The target is a bacterial protein tyrosine phosphatase, an enzyme that removes phosphate from tyrosine side chains.

Target sequence: MKNVLVLCTGNSCRSQMAQGYLEHFAKSRANIYSAGIETHGLNKKAVAIMKEDGIDISHHTSNNVDEYKEMDFDFIITVCDHANENCPFIPSKNAVRLHHNFKDPSKVKGSEEEIQEAFRSTRNQIKDWCEKFVNDNL

The binder is a nanobody, starting from this sequence: QVQLVESGGGLVQAEGSLRLSCLVSGDTISEALVGWYRQAPGKQREFVARILPSGKIGYADSVRGRFTISKDNSKKTLYLQMGSLQPEDTAVYYCRLIRGRQYWGQGTQVTVSS

Computed backbone of the complex, before any changes:
């Protein structure tokens, strides 16, 4: 069983959506972890937009990367540029390290509908990326 | 079905001790990531201690030296020995298991009075 870590700065939005889709696509083929350099709590808009696509992430937690210190990972995925540039060293020497920057929908200003569309757009991009990742790597 | 049941919480005076237990049914804990988390009123659930699948142990800085995590694989039980308890340790304590999926117990209340 493979161990996969998804990193973002706050572990509240993009990495939580990615964890949800990776858990969905990988099933028992991998253990999926997510963490951040900071812990900003689980974003309620992310929970809602994932529920719209039938994925329940309401039980996820915002976890600090230090919690997984000394764990060996097979894959380490950074989902924002800040996490890729500032992530503490994780000594999983044999880990495959992947990076894909997704837009931060939590920074979008506008009507409720415009914000929801930003979350949905980022969600869809993460879904497609996660499905391809699982098919190619797990 | 995997189920986690915490016990051992209660009311204790500052500087006191408690031992929490988490009984796991429906799976093994020997190759899982297991740990303790806590949630104080109005706060986010926070990491306390964990044992990696390798057996390596880690603690949050706020509890290092006061708390000890351990497990008994044959009894499928995770433990948290809490010493030198302070009022800021007051929280609901949850056990967590990761093996294929993530599992949580329902929690046990620990209240430390001054």
């Amino acid at each position: 069983m493979k161990n996969v870590l998804v990193l973002c700065t706050g572990n509240s939005c993009r990495s939580q959506m990615a964890q949800g889709y990776l858990e969905h696509f990988a099933k028992s083929r991998a253990n999926i972890y997510s963490a951040g350099i900071e812990t900003h709590g689980l974003n309620k808009k992310a929970v809602a937009i994932m529920k719209e696509d039938g994925i329940d992430i309401s039980h996820h937690t915002s976890n600090n990367v230090d919690e997984y210190k000394e764990m060996d990972f097979d894959f380490i995925i950074t989902v924002c540029d800040h996490a890729n540039e500032n992530c503490p060293f994780i000594p999983s020497k044999n880990a495959v390290r992947l990076h894909h920057n997704f837009k931060d929908p939590s920074k979008v200003k506008g009507s409720e509908e415009e914000i929801q569309e930003a979350f949905r757009s980022t969600r869809n991009q993460i879904k497609d990326w996660c499905e391809k990742f699982v098919n190619d790597n797990l | 079905q995997v189920q986690l049941v915490e016990s051992g919480g209660g009311l204790v005076q500052a500087e006191g001790s408690l031992r929490l237990s988490c009984l796991v049914s429906g799976d093994t804990i020997s190759e899982a990531l297991v740990g303790w988390y806590r949630q104080a009123p109005g706060k986010q659930r926070e990491f306390v201690a964990r044992i990696l699948p390798s057996g390596k142990i880690g603690y949050a800085d706020s509890v290092r030296g006061r708390f000890t995590i351990s497990k008994d694989n044959s009894k499928k039980t995770l433990y948290l020995q809490m010493g030198s308890l302070q009022p800021e340790d007051t929280a609901v304590y949850y056990c967590r298991l990761i093996r294929g999926r993530q599992y949580w117990g329902q929690g046990t209340q620990v209240t430390v009075s001054s």

The site spans helices, strands and loops, with the target's aromatic Tyr33 and Tyr68 lying near acidic Glu67 and Glu70. Numbering is sequential along each chain and follows no antibody convention. The structures and binding effects described here, however plausible, are computed predictions rather than measurements. Each design mutates the baseline, the best design so far.

## Design 1: Leu52His

Swapping in Leu52His is predicted to leave the nanobody a far weaker binder. In CDR2, Leu52 rests against the target's Glu70 and Met71, whereas the histidine variant cannot be placed reliably. A polar ring may be a poor partner for methionine. The starting design remains the baseline.

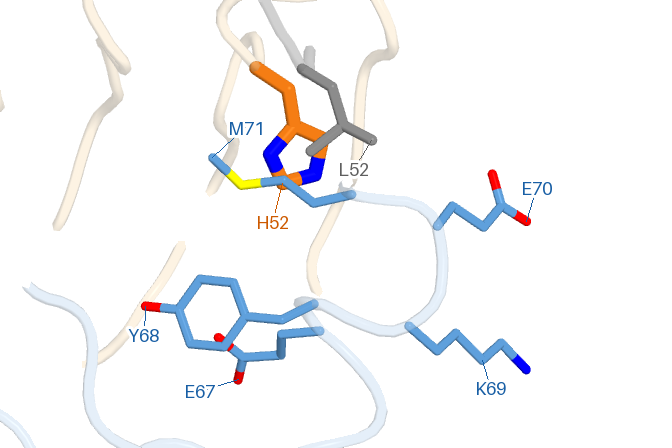
Leu52His, with the old side chain gray, the new one orange and target residues Glu67 to Met71 blue. Throughout, dashed lines are the polar contacts of just the one model drawn; some don't hold up in repeat predictions, and the text doesn't count them.

## Design 2: Leu33Ile

The Leu33Ile variant's predicted grip is far looser than before. Leu33, in CDR1, contacts the target's Tyr68, and isoleucine yields no dependable complex. Since both are hydrophobic, the likely difficulty is shape: isoleucine branches closer to the backbone. Leucine stays.

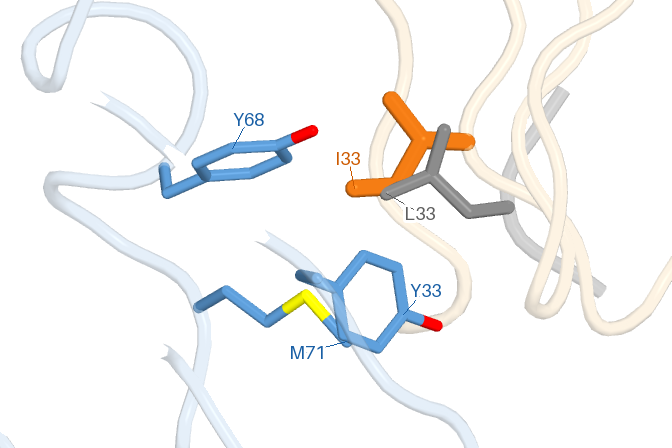
Leu33Ile beside target Tyr33, Tyr68 and Met71.

## Design 3: Leu33Ser

The Leu33Ser form is expected to perform far worse than the baseline, and is dropped. No convincing binding arrangement emerges. Small, polar serine probably cannot replace the hydrocarbon surface that leucine offers the target's Tyr68.

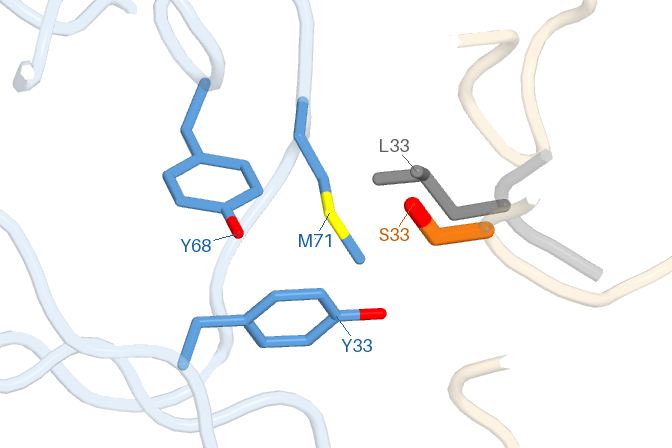
Leu33Ser with target Tyr33, Tyr68 and Met71.

## Design 4: Leu33Asp

Introducing Leu33Asp gives a weaker predicted binder. Aspartate trades leucine's contact with target Tyr68 for packing and a hydrogen bond with target Tyr33. The salt bridge to target Glu67 passes from the binder's Arg96 to Arg50, which meets target Tyr68 but releases the Lys69 backbone, and binder Leu52 leaves target Glu70. The new hydrogen bond apparently does not repay this rearrangement, and leucine is kept.

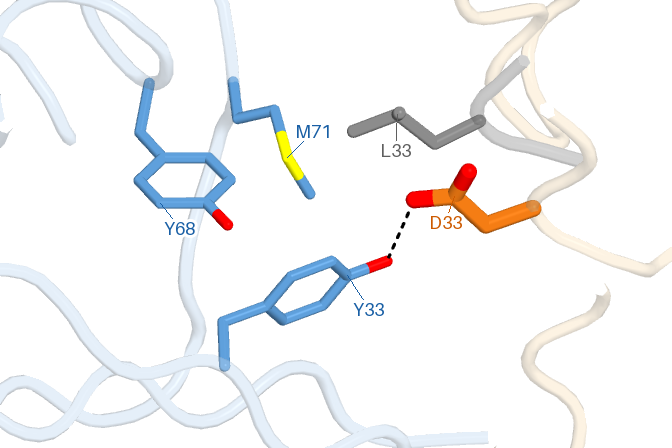
Leu33Asp near target Tyr33, Tyr68 and Met71.

## Design 5: Gly100Asn

The Gly100Asn variant's modelled grip is tighter than before. In CDR3, Gly100 makes a hydrogen bond from its backbone to target Asn31. Asparagine keeps it, leans on target Lys27 and adds a backbone-to-backbone bond with target Ile32, plausibly fastening the loop to that strand.

Elsewhere, the binder's Pro53, Arg101 and Gln102 reach the target's Met71, Glu23 and His60 respectively, although binder Arg96 loses its salt bridge. This design becomes the baseline.

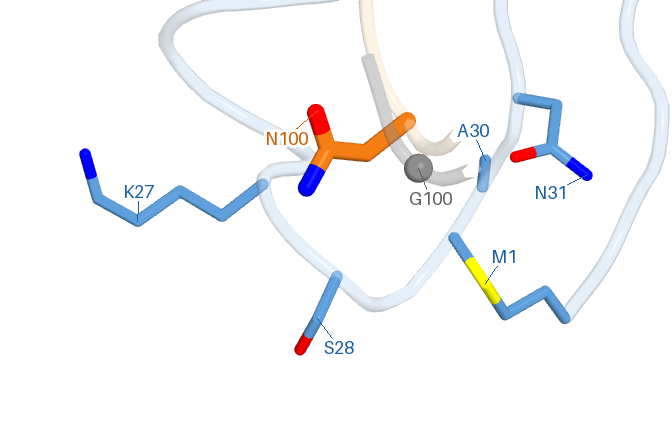
Gly100Asn with target Lys27, Ala30 and Asn31.

## Design 6: Asn100Asp

The Asn100Asp form is predicted to perform far worse than the baseline. Where asparagine engages target Lys27, Asn31 and Ile32, aspartate only grazes the surface, and the return of binder Arg96's salt bridge does not compensate. Aspartate's side chain cannot donate hydrogen bonds, and its charge may be unwelcome near target Glu23. Asparagine stays.

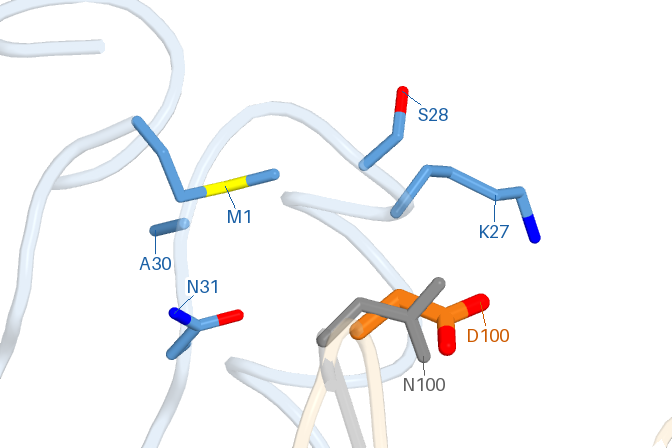
Asn100Asp beside target Lys27, Ser28, Ala30 and Asn31.

## Design 7: Arg50Lys

Swapping in Arg50Lys is expected to weaken binding greatly. Arg50, in CDR2, hydrogen-bonds to the backbone of target Glu67 and Lys69; with lysine, the binder's placement is uncertain. Charge alone seems insufficient, perhaps because bridging these residues takes arginine's broad guanidinium group. Arginine is retained.

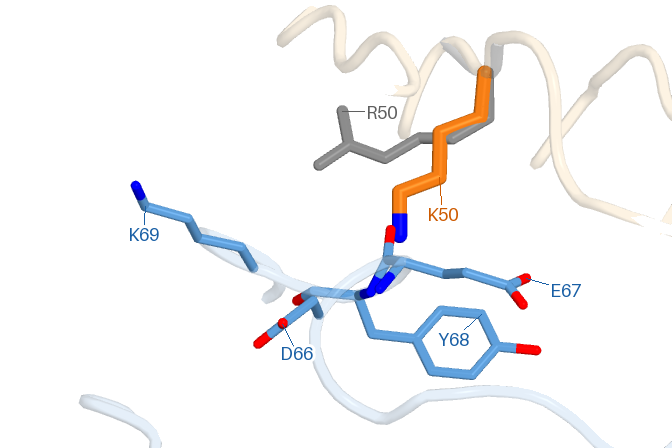
Arg50Lys, with the variant laid onto the earlier design's pose, near target Asp66 to Lys69.

## Design 8: Arg99Leu

The Arg99Leu variant's computed grip is far looser, so the baseline stands. Either side chain at this CDR3 position merely brushes target Asn31, and direct contacts do not explain the result. Despite new contacts with target Ser28, Gly41 and Thr61, binder Asn100 loses its backbone bond to target Ile32, suggesting a disturbed loop.

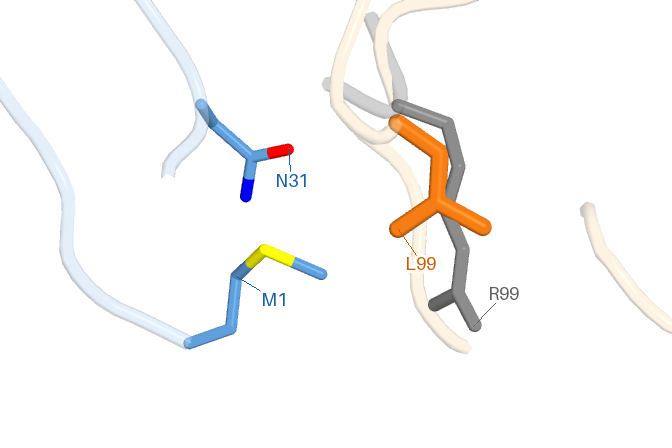
Arg99Leu with target Met1 and Asn31.

## Design 9: Leu52Trp

The Leu52Trp form performs far worse than the baseline in prediction. The nanobody binds in a different pose, with tryptophan against target Glu67, whereas leucine lies against Glu70 and Met71. The bulky indole probably does not fit the original space. Leucine stays.

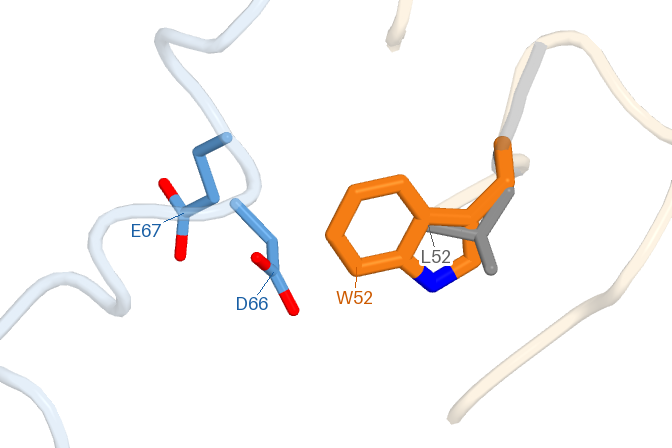
Leu52Trp, with the old binder laid onto the new pose, beside target Asp66 and Glu67.

## Design 10: Arg96Tyr

Introducing Arg96Tyr leaves a far weaker predicted binder, which is set aside. Arg96, in CDR3, hydrogen-bonds to target Tyr68, while the variant finds no trustworthy pose. A rigid, neutral ring may lack both the reach and the charge that suit this spot near target Glu67.

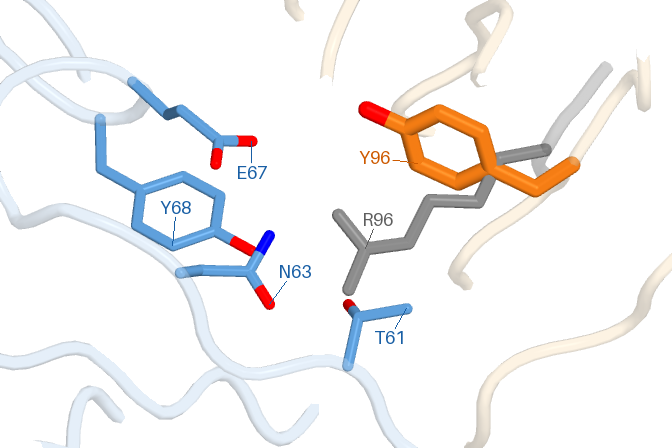
Arg96Tyr among target Thr61, Asn63, Glu67 and Tyr68.

## Design 11: Ile98Met

The Ile98Met variant's modelled grip is much looser than before. Both CDR3 side chains contact target Tyr33. Although binder Tyr37 gains a hydrogen bond to target Asn63, the binder's Asn100 loses its backbone bond to Ile32, and its Arg101 and Trp104 leave target Glu23 and His59. The longer methionine may displace the loop. The baseline is unchanged.

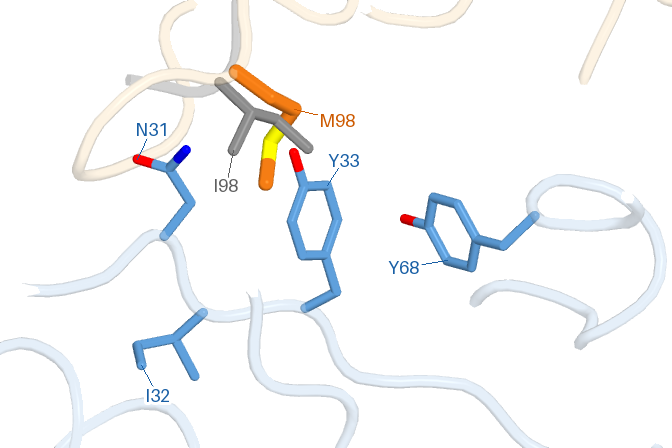
Ile98Met with target Asn31, Ile32, Tyr33 and Tyr68.

## Design 12: Leu33Ile with Asn100

The Leu33Ile form, now carrying Asn100, is predicted to perform far worse than the baseline. Binder Leu33 here touches both target Tyr33 and Tyr68, and isoleucine again gives no reliable complex. The altered CDR3 apparently does not relax the preference for leucine, which is kept.

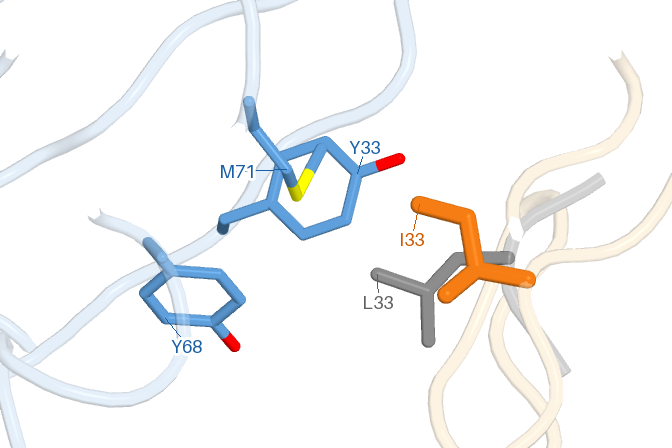
Leu33Ile near target Tyr33, Tyr68 and Met71.

## Design 13: Lys56Glu

Swapping in Lys56Glu is expected to leave a far weaker binder. Lys56, in CDR2, lies against target Glu70, and glutamate puts a negative charge beside that carboxylate. Repulsion is the likely cause, and lysine stays.

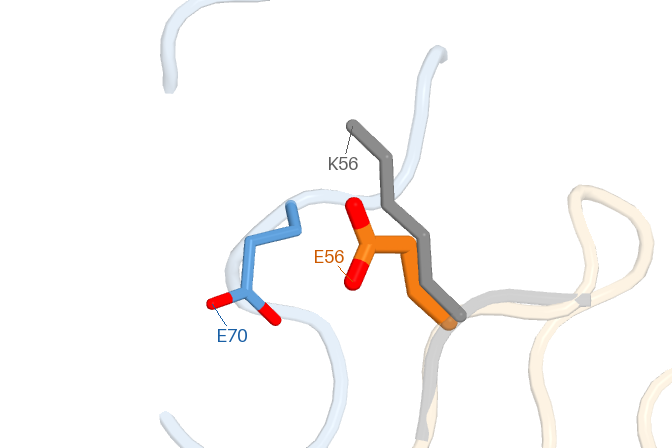
Lys56Glu beside target Glu70.

## Design 14: Ile98Val

The Ile98Val variant's predicted grip is tighter than before. Valine preserves the contact with target Tyr33, while binder Asn100 gains contact with target Glu23 and binder Trp104 leaves target His59. Taken with the methionine result, this suggests that a compact, branched side chain lets the loop settle better. Val98 joins Asn100 in the baseline.

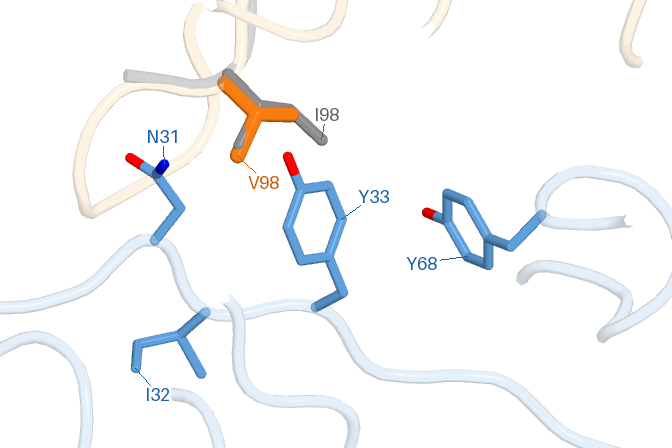
Ile98Val with target Asn31, Ile32, Tyr33 and Tyr68.

## Design 15: Arg101Gln

The Arg101Gln form is computed to perform about on a par with the baseline. Both CDR3 side chains rest on target Glu23, so positive charge seems dispensable here. Binder Trp104 regains target His59, while binder Tyr37 loses its packing against target Glu67. With no clear gain, arginine stays.

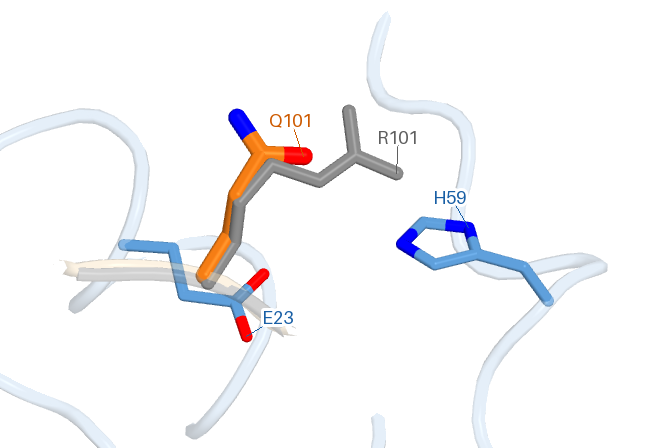
Arg101Gln near target Glu23 and His59.

## Design 16: Gln102Pro

Introducing Gln102Pro makes the nanobody a stronger predicted binder. Glutamine at this CDR3 position touches target His60, and proline touches His59 as well. The binder's Leu33 and Arg99 also reach target Met71 and Met1 respectively. Proline's ring may both restrain the loop and offer the histidines a compact surface. The mutation enters the baseline.

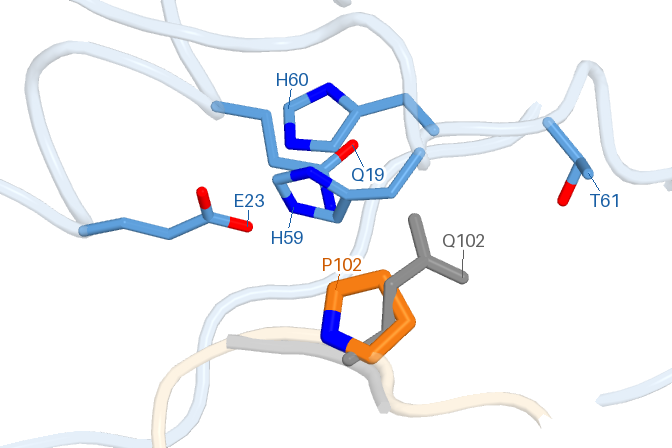
Gln102Pro with target His59, His60 and Thr61.

## Design 17: Arg101Leu

The Arg101Leu variant's expected grip is far looser than before. In this baseline, Arg101 contacts target Glu23 and His59 and hydrogen-bonds to the latter; leucine keeps only the Glu23 contact. Binder Asn100 also loses its hold on Glu23, and binder Arg99 leaves target Met1. Because glutamine is tolerated in the preceding baseline, length and polarity probably matter more than charge. Arginine is retained.

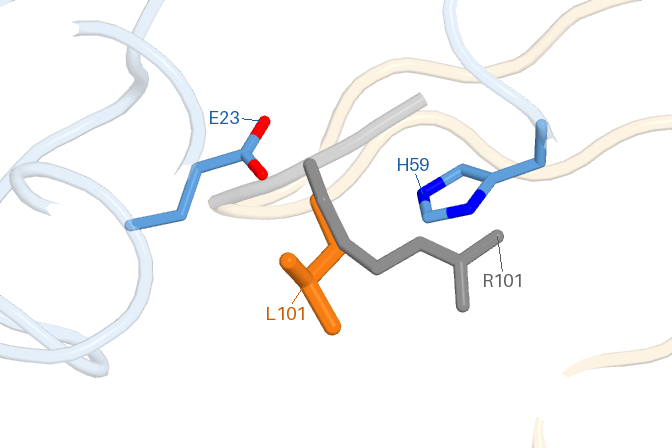
Arg101Leu beside target Glu23 and His59.

## The resulting interface

The best design is Design 16, which combines Ile98Val, Gly100Asn and Gln102Pro and is predicted to bind far better than the start.

Final sequence: QVQLVESGGGLVQAEGSLRLSCLVSGDTISEALVGWYRQAPGKQREFVARILPSGKIGYADSVRGRFTISKDNSKKTLYLQMGSLQPEDTAVYYCRLVRNRPYWGQGTQVTVSS

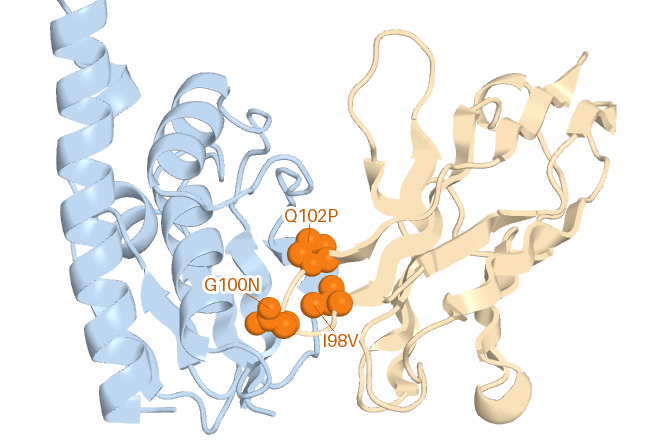
The final complex, with the target pale blue, the binder pale orange and the mutated side chains as orange spheres.

The predictions favor a CDR3 fitted closely to the target's strand and neighboring loops. Binder position 98 suits a small, branched hydrophobe against target Tyr33. Position 100 suits asparagine, which in the final complex hydrogen-bonds to the backbone of target Glu23, Lys27 and Ala30, while its own backbone engages Asn31 and Ile32. A long polar residue at binder position 101 and proline at 102 cover target Glu23, His59 and His60.

Around target Glu67 to Met71, the predictions favor keeping the binder's leucines at 33 and 52, its hydrogen-bonding arginines at 50 and 96, and its lysine at 56. Framework Tyr37, Phe47 and Trp104 also contact the target but are untested. The changes to avoid, by these predictions, are acidic residues at binder positions 33, 56 and 100, reshaping either leucine, a longer side chain at 98, and leucine in place of arginine at 99 or 101.